A leucine on a helix of the target, next to a phenylalanine, gave a nonpolar patch to a site otherwise rich in charged side chains. The target was the alpha subunit of translation initiation factor eIF2B from Caenorhabditis elegans, and the binder was a 126-residue nanobody. All structures and binding outcomes described here were computed, not measured.

Target sequence: MVQESIISSFRGKLENDPSKSTSLATVETLLEVLDRSRATTVAEFQNELNQVVAALEKTDYSSTSIRSAADLFTRFTSLAPAALLDQEDFSQVLDLYRQRARSFIKNVRGSRAKISKCARLFFTHHMNILTHSYSKVVLETILDAHKSGYHLHVWVTESQPDASGKLVFEELKKNGVPTTLVLDSCVGYVMERIQAVLVGAEGVMETGGIINKIGTVNVCIIAKSRHVPVYVCAETIKFVREFPLNQADIPQEFKYRTSVIERNNLELEHPDVDYTAPEFLTLIITDVGAMKPEAVGEELIKMYI

Starting nanobody: QVQLQESGGGLVQAGGSLRLSCTTSGRTFSSYAFSWFRQAPGEEREFVGAISWSGGSTDYADSVKGRFTISRDNAKNTFYLQMNSLKTEDTAVYYCAADTRYYSGEFLTPEEYDYWGQGTQVTVSS

Here is the predicted structure of the unmutated complex.
Amino acid sequence: MVQESIISSFRGKLENDPSKSTSLATVETLLEVLDRSRATTVAEFQNELNQVVAALEKTDYSSTSIRSAADLFTRFTSLAPAALLDQEDFSQVLDLYRQRARSFIKNVRGSRAKISKCARLFFTHHMNILTHSYSKVVLETILDAHKSGYHLHVWVTESQPDASGKLVFEELKKNGVPTTLVLDSCVGYVMERIQAVLVGAEGVMETGGIINKIGTVNVCIIAKSRHVPVYVCAETIKFVREFPLNQADIPQEFKYRTSVIERNNLELEHPDVDYTAPEFLTLIITDVGAMKPEAVGEELIKMYI
Amino acid sequence: QVQLQESGGGLVQAGGSLRLSCTTSGRTFSSYAFSWFRQAPGEEREFVGAISWSGGSTDYADSVKGRFTISRDNAKNTFYLQMNSLKTEDTAVYYCAADTRYYSGEFLTPEEYDYWGQGTQVTVSS
């Protein structure tokens, strides 16, 4: 069936590229639907998209991230031009949507370079940076600064239980970046040597808080206690309309992925992510500029209204 | 809301110096990052430089690096563009702009800024 083929394509994008976000995979999958569409009206096309999105939401991936990315895709591709177009032949409207969708996805793929250059505005010479977990945008940001002549020393937590920090450590070492791998429990031990914390996000909440790999909130609390700035690198496609107040408010689909460490140990609270409130964050560095956490809600409104 | 008013423009000889001011009114000067743009006749607005909320970070276009300096005085709700070693190519209307975001000028367009001043003319004679 067409829906099964689309779901398989979506899973393939995520399985074949571990650094690809659920949000990016969603919009790439929706472009495939748009490319194949034979809809003859806006309503028919929107219904086609809604059915695909509903099917994607039934996967093991974050339904919040899928829905948010899909809404943004629809707004960017169809909102203003559809309102201006009264076309006789809907296939021409679909072609315009395809052009806009490709431009949108090109901009999303270019977001990491924009974030990297924006983040350099906050770096200094001989800077010790602490990072937690694997984030492709953070890795690219560090490598960009290194190539630009900044003399960084990067402190990477192991990021247990998945040990994704070891991958960051190896990639930084391969590129000649001075790097130290530390236990997650050593964050407090090393923080007095750190000038900035640099982390990614699985999602940026409307309140300006973030959901990221388990251990992130601990890093950020310790950084705040030592007056170390916390910079979050995140593409705007990761912004979501959620307002968690505490760890219990984290949307369930973020907390537990299908590959939870021990299925029989779920009762022992082994979440994959935590929530960091905006009070522990200094800046969100995005493809549309750096912003204070409290400005995220306003930016989200501009994106969806 | 923030309202912006530029001042300090005028005629200056090449090699000279000029200081532009941008005064804000309304709410919360410290909540904004600020940028200078310029527009020569028949051209699009060009990024000149930006300063972060606290003044701890600055960014400049390559064409003005080393000659122009941006600063801010939060007590006076004013930010400044000090222009030294002026060239005839610097002739333009200079605009101040504000946003709650801090932009890298390399990637952002004027359309992404929320608030603009009315502009002040700078003319550099040979």

Residues are numbered sequentially along each chain, not by an antibody convention. At the start, the binder's Tyr102 in CDR3 covered that patch, Leu121 and Phe122, and made a backbone-to-backbone hydrogen bond with target Ala290. In CDR2, Trp53 lay against target Leu283 and Ala290 through Lys292. The binder's Arg101, Glu106 and Asp114 formed salt bridges with Glu299, Lys117 and Lys302, respectively. Each variant was built on the baseline, the best design up to that point.

## Variant 1

P110S left predicted affinity essentially unchanged, and the starting design remained the baseline. Neither proline nor serine at this CDR3 position touched the target consistently. Nearby, binder Phe107 gained contact with target Cys118, Asp287 and Gly289, but to no evident benefit.

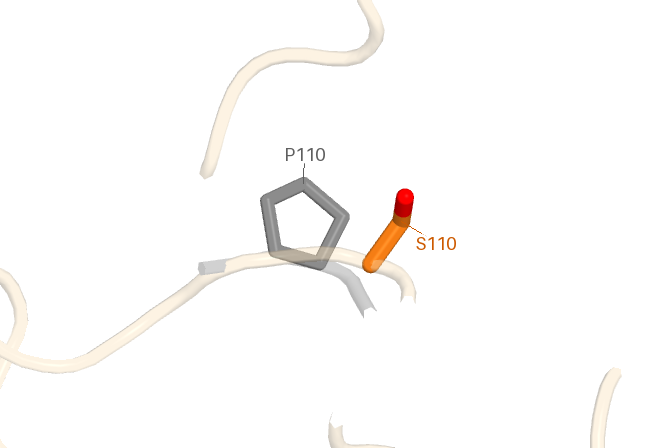
P110S, with the old side chain in gray and the new in orange; target residues, blue in close-ups, were too distant to draw. In every panel, a dashed line is a polar contact in that particular model; the discussion ignores those that don't recur across predictions.

## Variant 2

S104P/E111T, both in CDR3, was predicted to improve binding and became the baseline. Ser104 had rested on target Cys118, while proline reached Leu121 as well. Binder Tyr103 also gained packing and a hydrogen bond to the backbone of target Asp287. Proline may have suited the nonpolar patch and stiffened the loop. Position 111 made no lasting contact, although its contribution could not be separated.

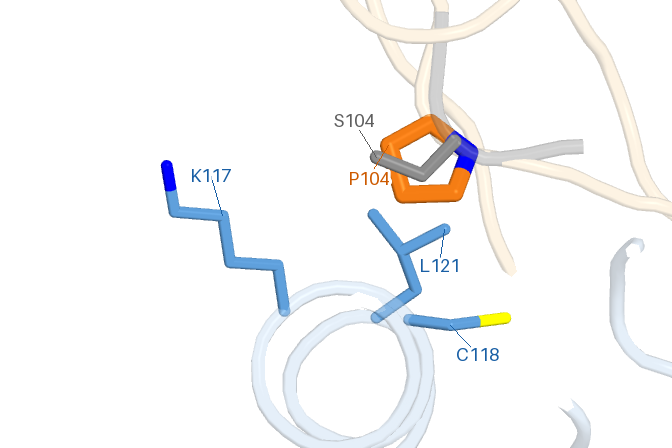
S104P beside target Lys117, Cys118 and Leu121.

## Variant 3

Y102F/F107Y probably impaired predicted binding and was not kept. Phe102 preserved the tyrosine's contacts, and Tyr107 lay against target Lys114 and Lys117 as phenylalanine had. The losses were elsewhere: binder Tyr103 let go of Asp287, and Arg101 of Val288. A small shift of CDR3 may have been responsible.

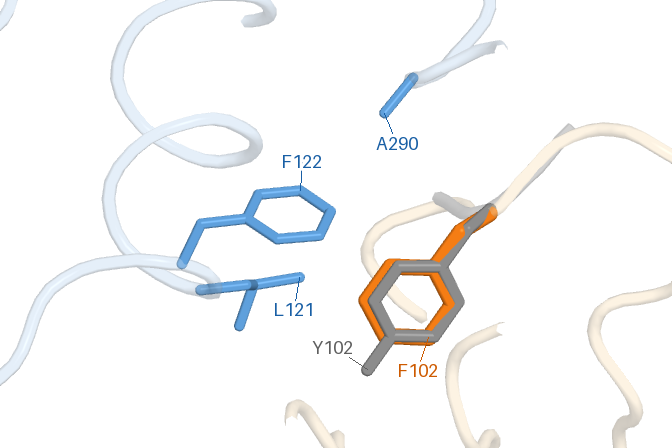
Y102F with target Leu121, Phe122 and Ala290.

## Variant 4

With P104L/T109D/P110S, predicted affinity decreased sharply, so the baseline stood. The nanobody could no longer be placed reliably on the target, leaving no new contacts to interpret. Of the replaced residues, only Pro104 had touched the target, at Cys118 and Leu121, which made its loss a plausible but unproven cause.

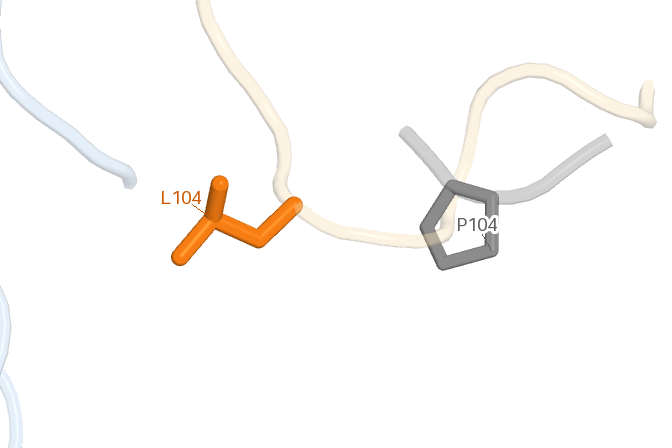
P104L, with the old binder superimposed on the new pose and no target residue near enough to draw.

## Variant 5

W53Y/P104V was strongly disfavored by the calculation and was discarded. Again, no dependable binding geometry emerged. Trp53 had spanned target Phe122, Leu283 and Ala290 through Lys292, a surface tyrosine might be too small to cover, while valine lacks the ring with which proline restrains a backbone. Either substitution could have done the damage.

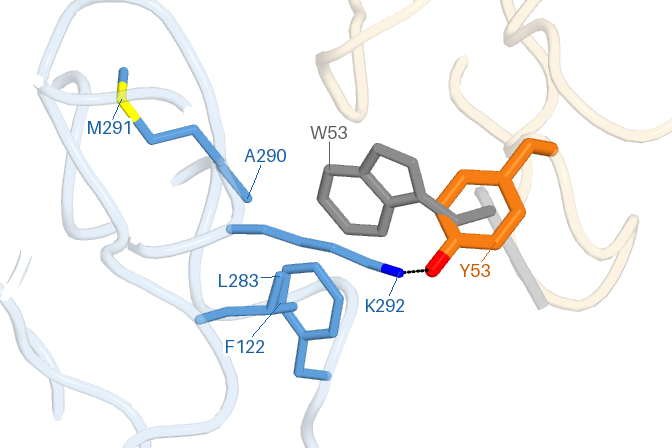
W53Y among target Phe122, Leu283, Ala290, Met291 and Lys292.

## Variant 6

The modelled interaction got stronger with Y103F/T109D/P110S, which was carried forward. The contacts did not explain why. Tyr103 had lain along target Asp287 through Gly289 and hydrogen-bonded to the Asp287 backbone, whereas phenylalanine only grazed Leu121 and Val288. Binder positions 109 and 110 stayed off the interface. Their substitutions being tolerated here pointed further toward P104L as the problem in variant 4.

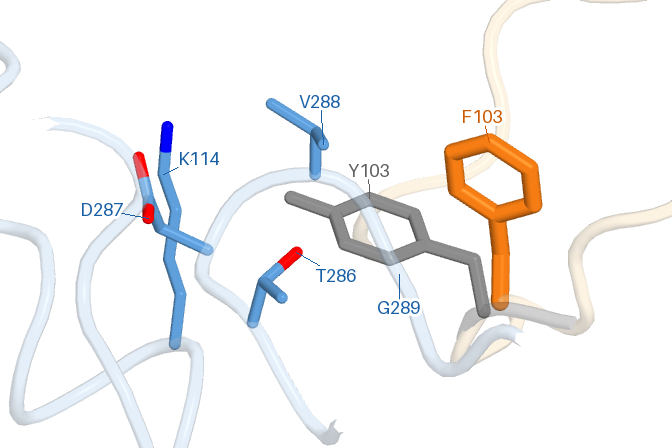
Y103F near target Lys114 and the loop from Thr286 to Gly289.

## Variant 7

R27F/S31D/S35T, all in CDR1, slightly increased predicted affinity and gave the next baseline. Asp31, like the serine before it, just brushed target Lys292, and the other positions had no persistent contact. Attraction between aspartate and lysine may have helped, though no salt bridge appeared.

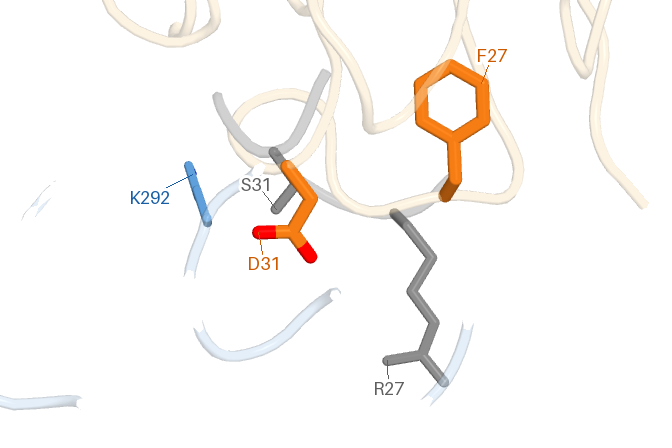
S31D and R27F, shown with target Lys292.

## Variant 8

S30E/T100I was predicted to impair binding severely and was dropped. Ser30 in CDR1 had made a backbone hydrogen bond to target Lys292, which glutamate hardly touched. In CDR3, Ile100 settled against target Ala295, whereas threonine had skimmed Ala290. Meanwhile, binder Asp99 came close to the like-charged Glu299, and Ser57 and Asp59 lost their hold on the target's Leu121 and Phe122 patch. This suggested that the nanobody had shifted at the expense of CDR2.

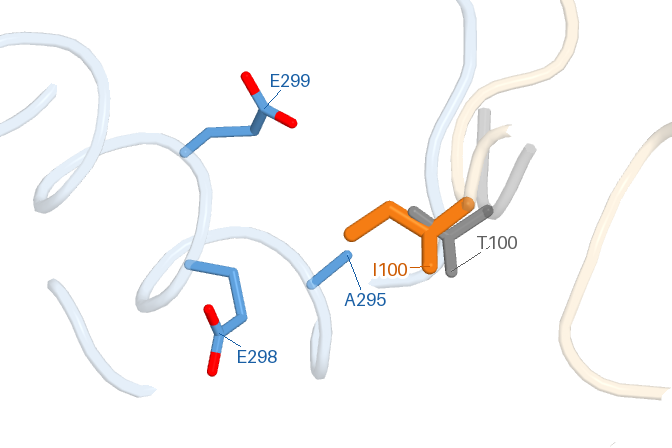
T100I with target Ala295, Glu298 and Glu299.

## Variant 9

G56D/Y102F/F103Y was neither favored nor disfavored by the calculation, and the baseline was retained. Position 56 in CDR2 stayed clear of the target, and Phe102 reproduced the tyrosine's contacts. Restoring Tyr103 exchanged packing against target Gly289 for a glancing contact with Val288.

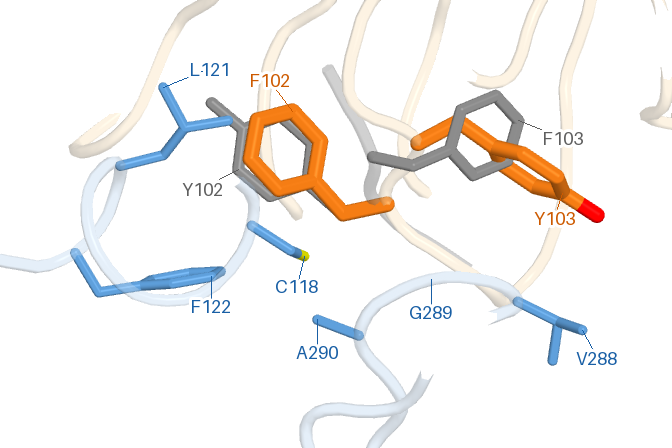
Y102F and F103Y with target Cys118, Leu121, Phe122 and Val288 through Ala290.

## Variant 10

Predicted affinity increased with T100R/F107W, and both CDR3 substitutions entered the baseline. Where threonine had scarcely met the target, Arg100 lay across Ala295 and formed a salt bridge with Glu298. Phe107 had contacted target Lys114 and Val288; the broader tryptophan added Cys118, Asp287 and Gly289. Charge pairing and fuller surface coverage were both plausible contributors, but neither substitution was introduced alone.

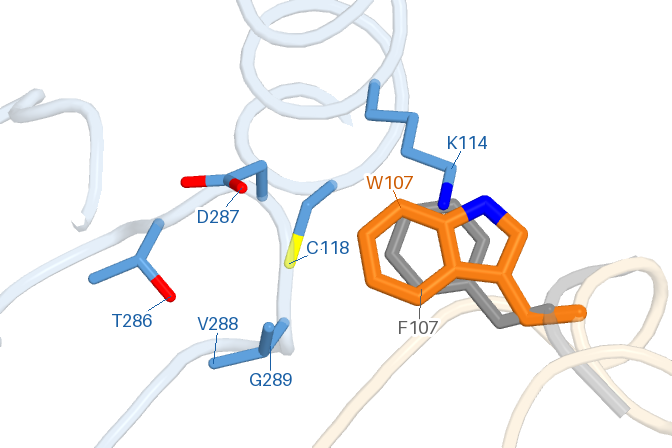
F107W against target Lys114, Cys118 and Thr286 through Gly289.

## Variant 11

G56D/Y102F/F103Y, repeated on the new baseline, made the modelled interaction slightly weaker and was not adopted. Asp56 remained off the interface, Phe102 kept the existing contacts, and either ring at position 103 rested on target Gly289. Nothing in these contacts accounted for the small decline.

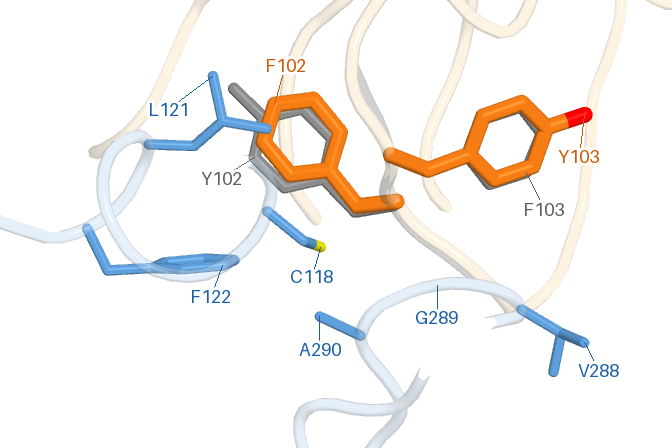
Y102F and F103Y beside target Cys118, Leu121, Phe122 and Val288 through Ala290.

## Variant 12

Y102F alone made no appreciable difference to predicted binding, so tyrosine stayed. The ring still covered target Leu121 and Phe122, and the hydrogen bond to Ala290 survived, as it involved only backbone atoms. Binder Arg101 lost its packing against Val288 and Glu299 without apparent cost. The tyrosine hydroxyl therefore seemed dispensable.

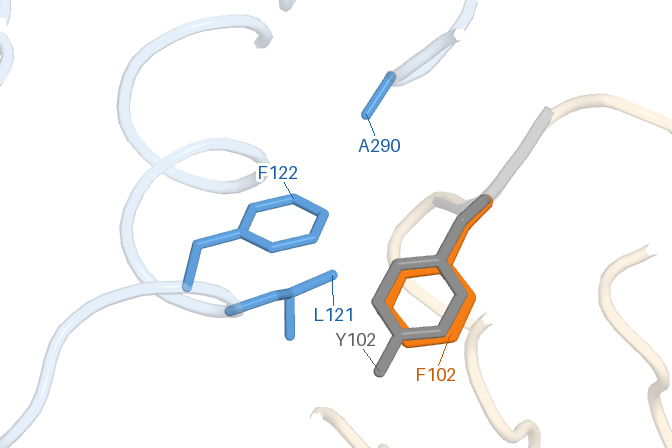
Y102F facing target Leu121, Phe122 and Ala290.

## Variant 13

With F34M, predicted affinity held about level, and the substitution was not kept. Neither side chain at this CDR1 position engaged the target. Binder Asp31 gained a salt bridge with Lys292 while Arg101 lost its bridge with Glu299, changes that may have offset each other.

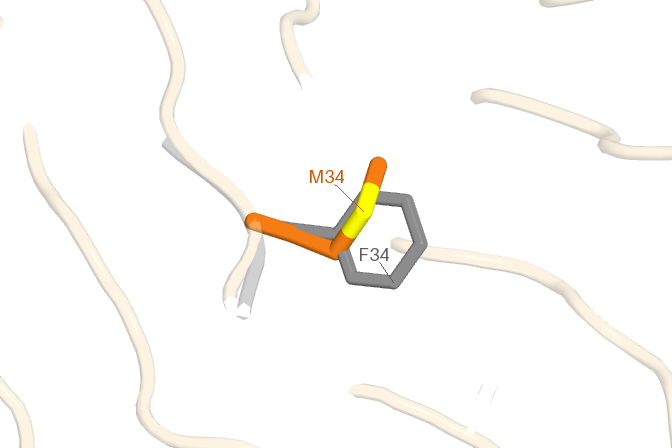
F34M, with no target residue close enough to be shown.

## Variant 14

R100W greatly weakened the modelled interaction and was rejected. Arginine's packing against target Ala295 and salt bridge with Glu298 gave way to a complex too uncertain to interpret. Lost charge was unlikely to be the whole reason, since neutral threonine had served earlier. A rigid, bulky nonpolar group probably fitted poorly beside this acidic helix, a reading also consistent with the isoleucine in variant 8.

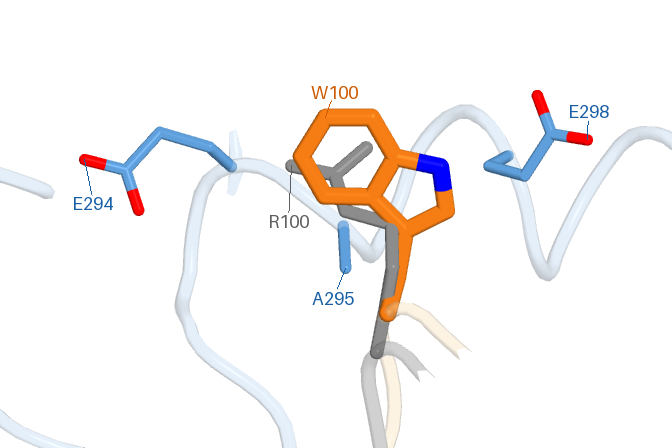
R100W near target Glu294, Ala295 and Glu298.

## The final design

Variant 10 was the best overall, with predicted binding far better than at the start. It carried R27F/S31D/S35T/T100R/Y103F/S104P/F107W/T109D/P110S/E111T.

Final nanobody: QVQLQESGGGLVQAGGSLRLSCTTSGFTFSDYAFTWFRQAPGEEREFVGAISWSGGSTDYADSVKGRFTISRDNAKNTFYLQMNSLKTEDTAVYYCAADRRYFPGEWLDSTEYDYWGQGTQVTVSS

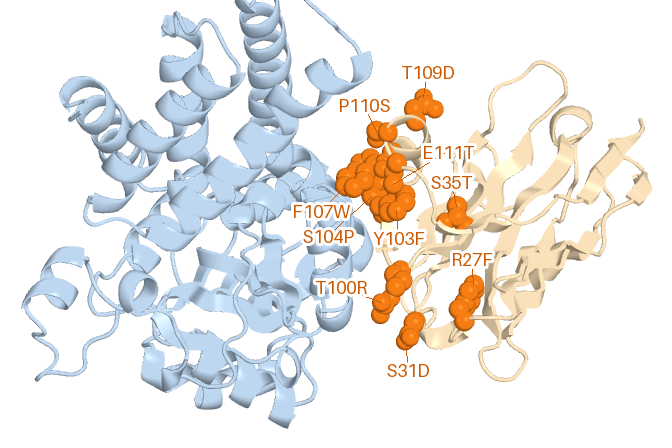
The final complex, with the target in pale blue, the binder in pale orange and the side chains that differ from the start as orange spheres.

## What the predictions favored

The predictions favored rings over the middle of the site: binder Trp53 across target Phe122, Leu283 and Ala290 through Lys292, tyrosine or phenylalanine at 102 over Leu121 and Phe122, Pro104 against Cys118 and Leu121, and Trp107 between Cys118 and the Asp287 loop. Hydrogen bonds from binder Ser57, Arg101 and Tyr102 to the target backbone accompanied this packing. Along the target's charged helix, the favored design offered opposite charges: Arg100 for Glu298, Arg101 for Glu299 and Asp114 for Lys302.

The clearest thing to avoid was tryptophan at binder position 100. Variants that replaced Pro104 with leucine or valine, shrank Trp53, or combined Glu30 with Ile100 were also strongly disfavored, although those substitutions were only ever assessed alongside others.